The target is a nucleotidyltransferase domain-containing protein from the Terrabacteria group, possibly a single domain of it: MSATDDILDEVVRRIADQVHPRRVILFGSAARGQQHRDSDFDLLVVMPDGTHRRRTAQYLYAHLGSDRPPVDLVVATETDIELHGDTPGYIYRAALREGKELHAA

The starting binder is a 112-residue nanobody: EVQLVESGGGLVQAGGSLRLSCVASGITDGLYDMAWYRQPPGNERDWVATIVGRVTEYADSVKGRFTVSRDNAKNTLYLQMNSLEPEDTATYYCWDHDSEIWGQGTLVTVSS

Predicted complex (target, then binder):
Amino acid sequence: MSATDDILDEVVRRIADQVHPRRVILFGSAARGQQHRDSDFDLLVVMPDGTHRRRTAQYLYAHLGSDRPPVDLVVATETDIELHGDTPGYIYRAALREGKELHAA
Amino acid sequence: EVQLVESGGGLVQAGGSLRLSCVASGITDGLYDMAWYRQPPGNERDWVATIVGRVTEYADSVKGRFTVSRDNAKNTLYLQMNSLEPEDTATYYCWDHDSEIWGQGTLVTVSS
């Protein structure tokens, strides 16, 4: 397990403790092995239906602390994933096809 | 209530560039999950680009030529369109996924 994976494990733990997601999926350049030093880690946070997506992302940015690598958060609901996980125009498609699942409740 | 107003469309020669803007009002927590669509004359509305937070995705037909971006200080979504082709001729619409509100559109015409 790399030092980067260790740091992501802590971020994922904090996300799980703060908002109790169903899933957290790493995607983007890091999941494809193409991460550059200045790249953010892209995380898809799948929440129960009824979750306010924008406010949840803002809450996490405010409460994950500064002792972590930079992350970009995409918050989705389970219904979003079920209905649109393979739909062009919905950002989840790349995450579900190429992503690495870091947490499952 | 959320309202979206697009601007920046017009007539441009093939190979040219345009920058579209979409100003949002009624959004209190900042822009999050937004997209650009386009409707060519006589055709259905097609997806162009999406931005969620800082993450972007593009239709294959526009990758490398178009860039979506957002300025939350101005509640504005942008689409920078470079290397325009006649097939890019369409009415361009801004879409907010969370409120499910469309803008009224801005016409882009690319002449050969």

Residues are numbered sequentially along each chain, not by an antibody scheme. Every structure here, and every judgment that binding rises, falls or holds, comes from computation rather than measurement.

In CDR1, the binder's Tyr32 lies against target Arg53, Arg54 and Ala57 and hydrogen-bonds to the Val75 backbone, while binder Asp29 and Asp33 pair with target Arg55 and Arg53. In CDR2, Val52 and Val55 cover hydrophobic surface around target Val74 and Ile91, and the binder's own Arg54 pairs with target Asp72. Framework Trp47 and CDR3 His97 rest on the target's Pro88–Tyr90 loop. Each variant is compared with the baseline, the best design so far.

Q: Does Y32K, in CDR1, do anything to binding?

A: Yes, it greatly weakens predicted binding. Tyrosine lies along target Arg53, Arg54 and Ala57, whereas the lysine variant has no reliable pose. Replacing the ring with a positive charge beside arginines probably brings repulsion.

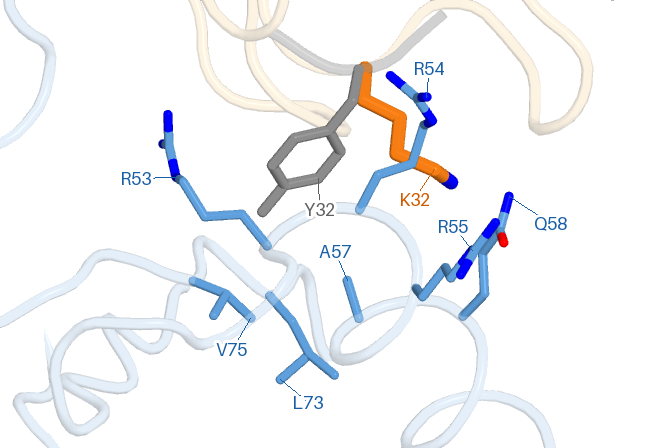
Y32K overlaid on the baseline pose near target Arg53, Arg54 and Ala57, with the old side chain gray, the new one orange and target residues blue. Each close-up shows one of several predicted models, with close polar atoms joined by dashes; the discussion ignores those that don't recur across predictions.

Q: Is T56R, in CDR2, likely to improve, impair or maintain binding?

A: It likely maintains it. Threonine only grazes target Ile91, and arginine finds no lasting partner. A hydrogen bond appears between binder His97 and target Asp80, but the baseline stays.

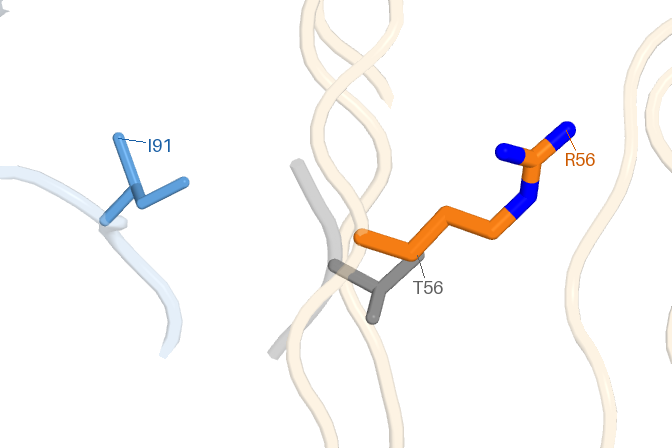
T56R beside target Ile91.

Q: What happens to binding in the Y32T variant?

A: It likely goes up, and this becomes the baseline. The pose shifts: threonine gives up tyrosine's contacts, hydrogen-bonds to target Tyr61 and packs against Asp72. Binder Ile27 and Leu31 engage target Arg54, while binder Asp33 moves onto target Val74. The salt bridges from Asp29 and Asp33 are lost, so the small polar residue seems to allow a fit that outweighs them.

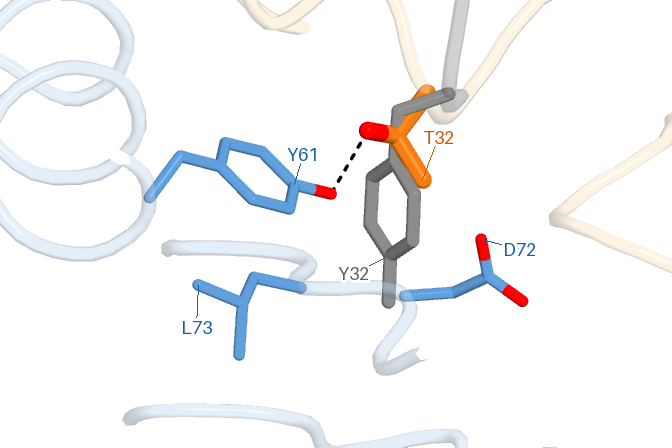
Y32T, with the binders superposed, near target Tyr61, Asp72 and Leu73.

Q: How does predicted affinity change with V52Q, in CDR2?

A: It falls sharply. Valine now sits against target Phe27, Val74 and Ile91; with glutamine, no dependable pose emerges. A longer, polar side chain probably suits this greasy patch poorly.

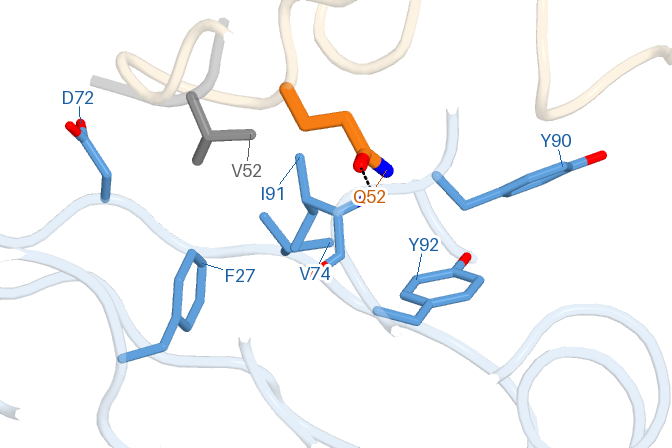
V52Q among target Phe27, Val74 and Ile91.

Q: Would T32I strengthen the binder's grip?

A: No, the predicted grip is far weaker, and the binder cannot be placed with confidence. Isoleucine keeps threonine's branching but is larger and lacks a hydroxyl, suggesting that the hydrogen bond to target Tyr61, the compact size, or both matter.

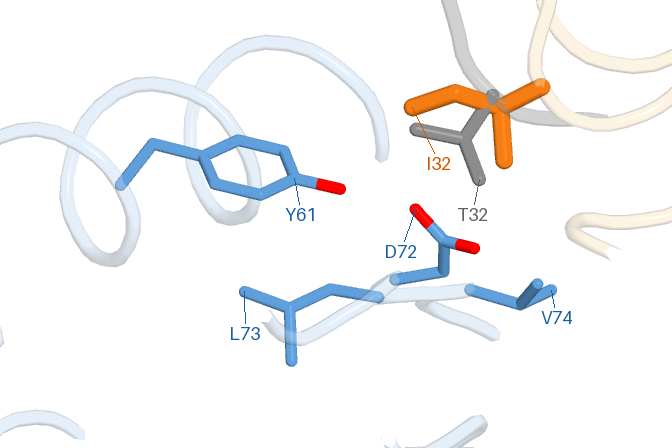
T32I near target Tyr61, Asp72 and Val74.

Q: Does G30W, in CDR1, affect binding at all?

A: Not really, it is predicted to be neutral, so the baseline stands. Glycine brushes target Arg54 and Tyr61, and tryptophan makes no consistent contact. Backbone hydrogen bonds from binder Ile27 and Asp29 to the target's Arg54–Gln58 helix disappear, with no evident cost.

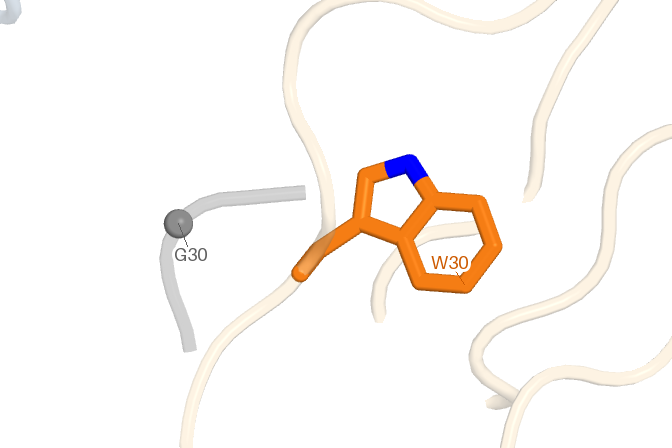
G30W, with the binders superposed and no target residue near enough to draw.

Q: Should V52R improve, impair or maintain binding?

A: It likely impairs it severely, leaving no trustworthy pose. Valine's place against target Phe27, Val74 and Ile91 is presumably too tight and nonpolar for a long, charged side chain.

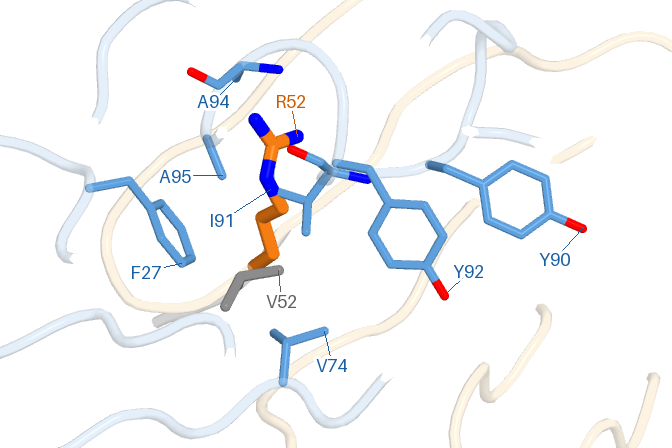
V52R overlaid on the baseline pose near target Phe27, Val74 and Ile91.

Q: What becomes of binding with G53L, in CDR2?

A: It likely goes far down, and the pose is uncertain. Glycine only skims target Asp42 and Asp72. Leucine may crowd these acidic strand residues, or the loop may need a backbone shape that glycine adopts easily.

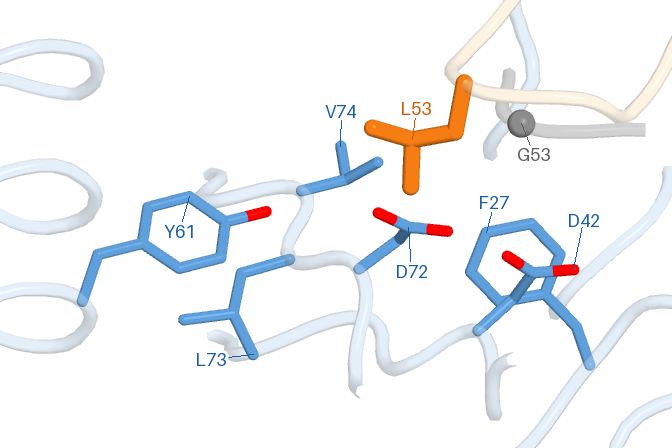
G53L near target Phe27, Asp42 and Asp72.

Q: What does E100L, in CDR3, do to predicted affinity?

A: It drops steeply. In the baseline, glutamate lies against target Arg53 and forms a salt bridge with it. Leucine cannot pair with that charge, which plausibly explains why no convincing pose remains.

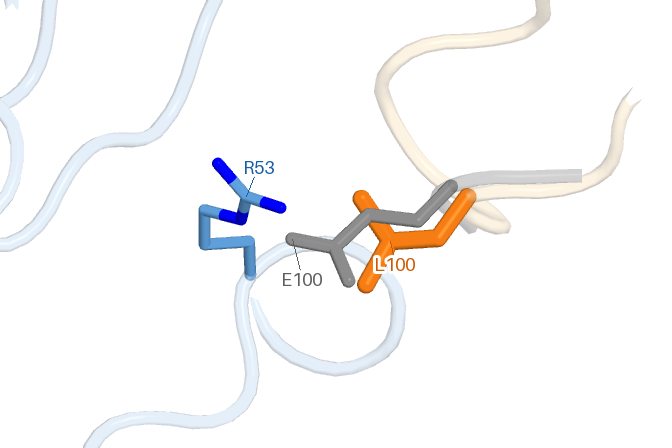
E100L overlaid on the baseline pose beside target Arg53.

Q: Would D33N, in CDR1, tighten the binder's hold?

A: No, the modelled hold is much weaker, with no reliable pose. Aspartate's contact in the baseline is packing against target Val74, which the similarly sized asparagine ought to manage. The contacts do not explain this loss.

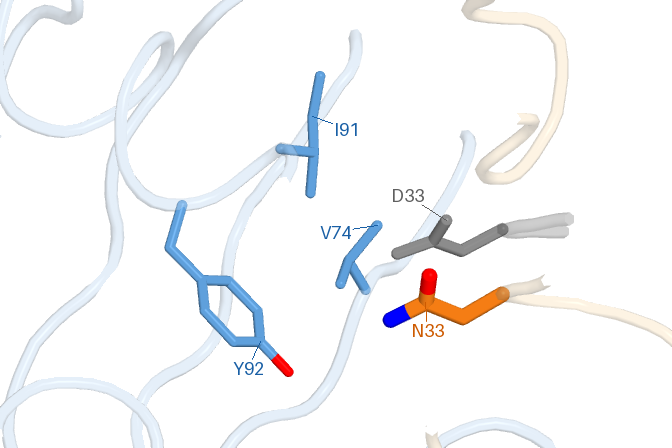
D33N near target Val74, Ile91 and Tyr92.

Q: Does E57M, in CDR2, make any difference to binding?

A: Yes, it strengthens predicted binding and is carried forward alongside Y32T. Glutamate scarcely reaches target Ile91 and Ala94, whereas methionine packs against Ile91. A flexible hydrophobic side chain probably suits this nonpolar surface better than a carboxylate.

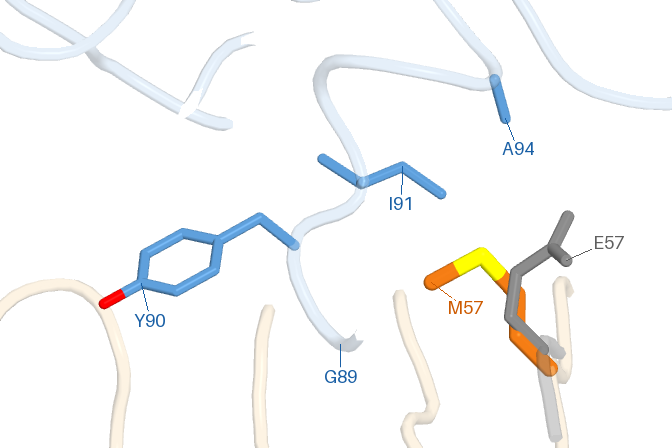
E57M beside target Gly89, Ile91 and Ala94.

Q: With Met57 in place, is V52Q likely to improve, impair or maintain binding?

A: It likely impairs it greatly. This time there is a pose, though a shifted one. Glutamine touches target Val74 and Ile91 and hydrogen-bonds to the Ile91 backbone, but loses valine's contact with Phe27. CDR1 also loses backbone hydrogen bonds to target Arg54. The new bond apparently cannot compensate for the disturbed fit.

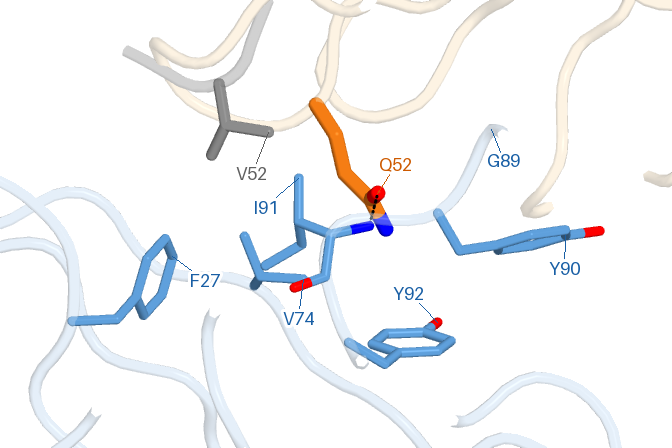
V52Q in the Met57 background, near target Phe27, Val74 and Ile91.

Q: What happens to binding in the V55K variant?

A: It likely goes down. Lysine keeps valine's contact with target Phe27 and adds a salt bridge to Asp42, while binder Asp96 and Asp98 pair with target Arg54. However, binder Ile27, Asp29 and Leu31 lose contacts with that arginine. The added charge pairs seem a poor trade for the original fit.

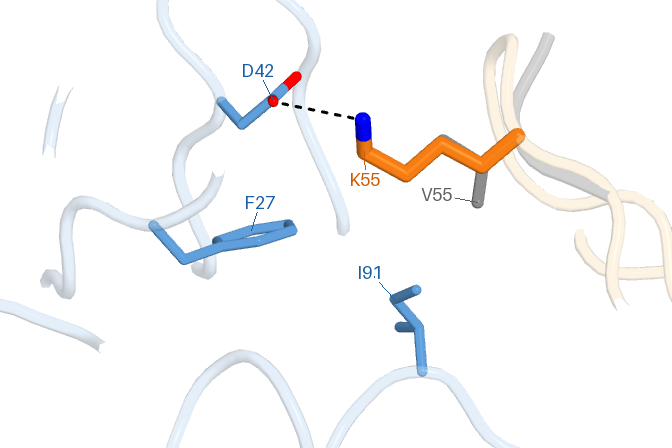
V55K, with the binders superposed, near target Phe27, Asp42 and Ile91.

Q: How does predicted affinity respond to T50V, in CDR2?

A: It falls sharply, and no credible pose is found. Threonine hydrogen-bonds to the backbone of target Gly89. Valine has nearly the same shape without the hydroxyl, which points to that bond as an anchor.

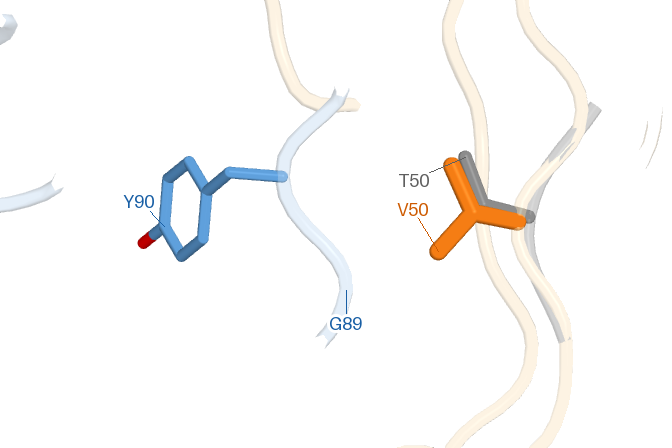
T50V overlaid on the baseline pose beside target Gly89 and Tyr90.

Q: Would L31F, in CDR1, give a firmer grip?

A: No, the predicted grip weakens. Leucine packs against target Arg54, but phenylalanine makes no stable contact, and nearby backbone hydrogen bonds to target Arg54 and Gln58 are lost. New contacts from binder Met57 and Asp96 do not make up the difference. The rigid ring may unsettle the loop.

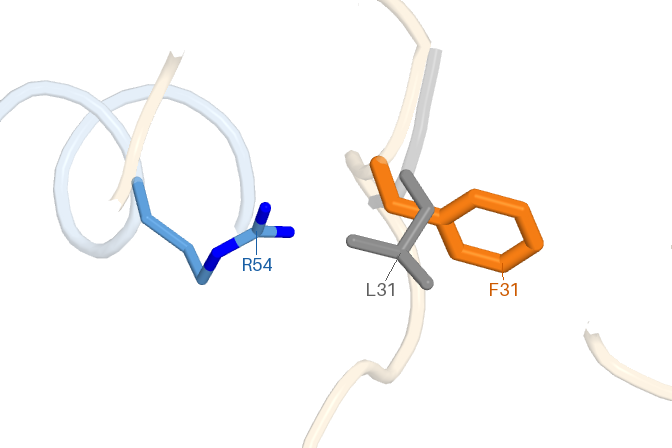
L31F beside target Arg54.

Q: Does D33G do anything to binding?

A: Yes, it weakens predicted binding drastically and leaves the pose in doubt. Glycine removes the packing against target Val74. Since asparagine also fares badly, the carboxylate itself may matter, though the contacts do not show how.

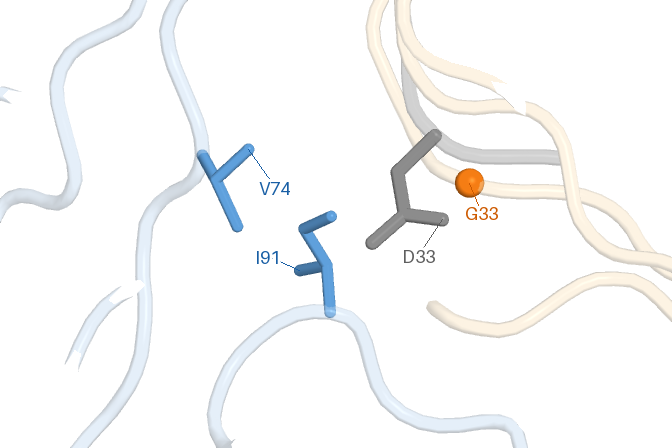
D33G near target Val74 and Ile91.

Q: Is H97N, in CDR3, likely to improve, impair or maintain binding?

A: It likely improves it, and the mutation is kept. Histidine packs against target Arg53, Tyr90 and Tyr92 and hydrogen-bonds to Tyr92. Asparagine retains the Tyr90 packing and the Tyr92 bond, and its backbone now hydrogen-bonds to Arg53. Although binder Trp95 loses contact with target Tyr90, the smaller residue may let CDR3 seat better.

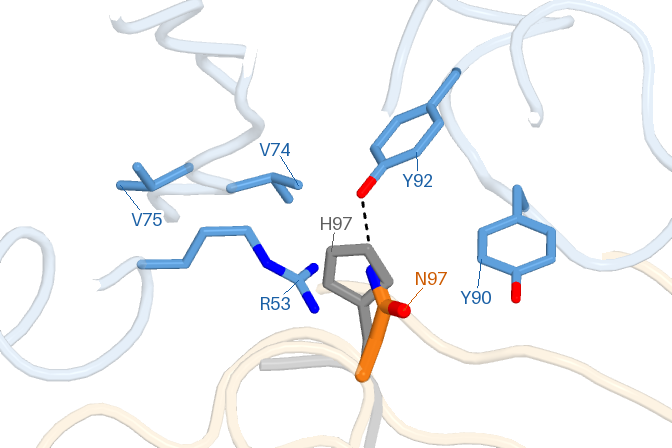
H97N among target Arg53, Tyr90 and Tyr92.

The best design overall is Y32T/E57M/H97N, with a confidently modelled interface and far better predicted binding than the start: EVQLVESGGGLVQAGGSLRLSCVASGITDGLTDMAWYRQPPGNERDWVATIVGRVTMYADSVKGRFTVSRDNAKNTLYLQMNSLEPEDTATYYCWDNDSEIWGQGTLVTVSS

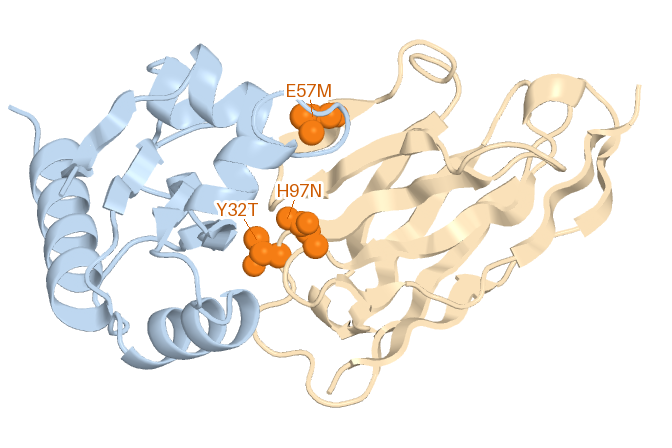
The final complex, with the target pale blue, the binder pale orange and the side chains that differ from the start as orange spheres.

Against the target's hydrophobic Phe27 and Ile91, the predictions favor nonpolar binder side chains: compact valines at 52 and 55, and methionine at 57. Along the target's Pro88–Tyr92 stretch, they favor retaining binder Trp47 for packing, Thr50 for its bond to the Gly89 backbone, and a small polar Asn97.

In CDR1, they favor the small, hydroxyl-bearing Thr32 facing target Tyr61, and Leu31 against target Arg54. Target Arg53 appears to want an acidic partner, supplied by binder Glu100. Binder Asp33 and Gly53 are best left alone, while positions 30 and 56 accept the large residues tried without predicted gain.

The predictions disfavor long polar or charged side chains at binder positions 52 and 55, lysine or isoleucine at 32, an aromatic ring at 31, and nonpolar replacements for Thr50 or Glu100. An extra salt bridge or hydrogen bond is not expected to help if it disturbs the rest of the fit.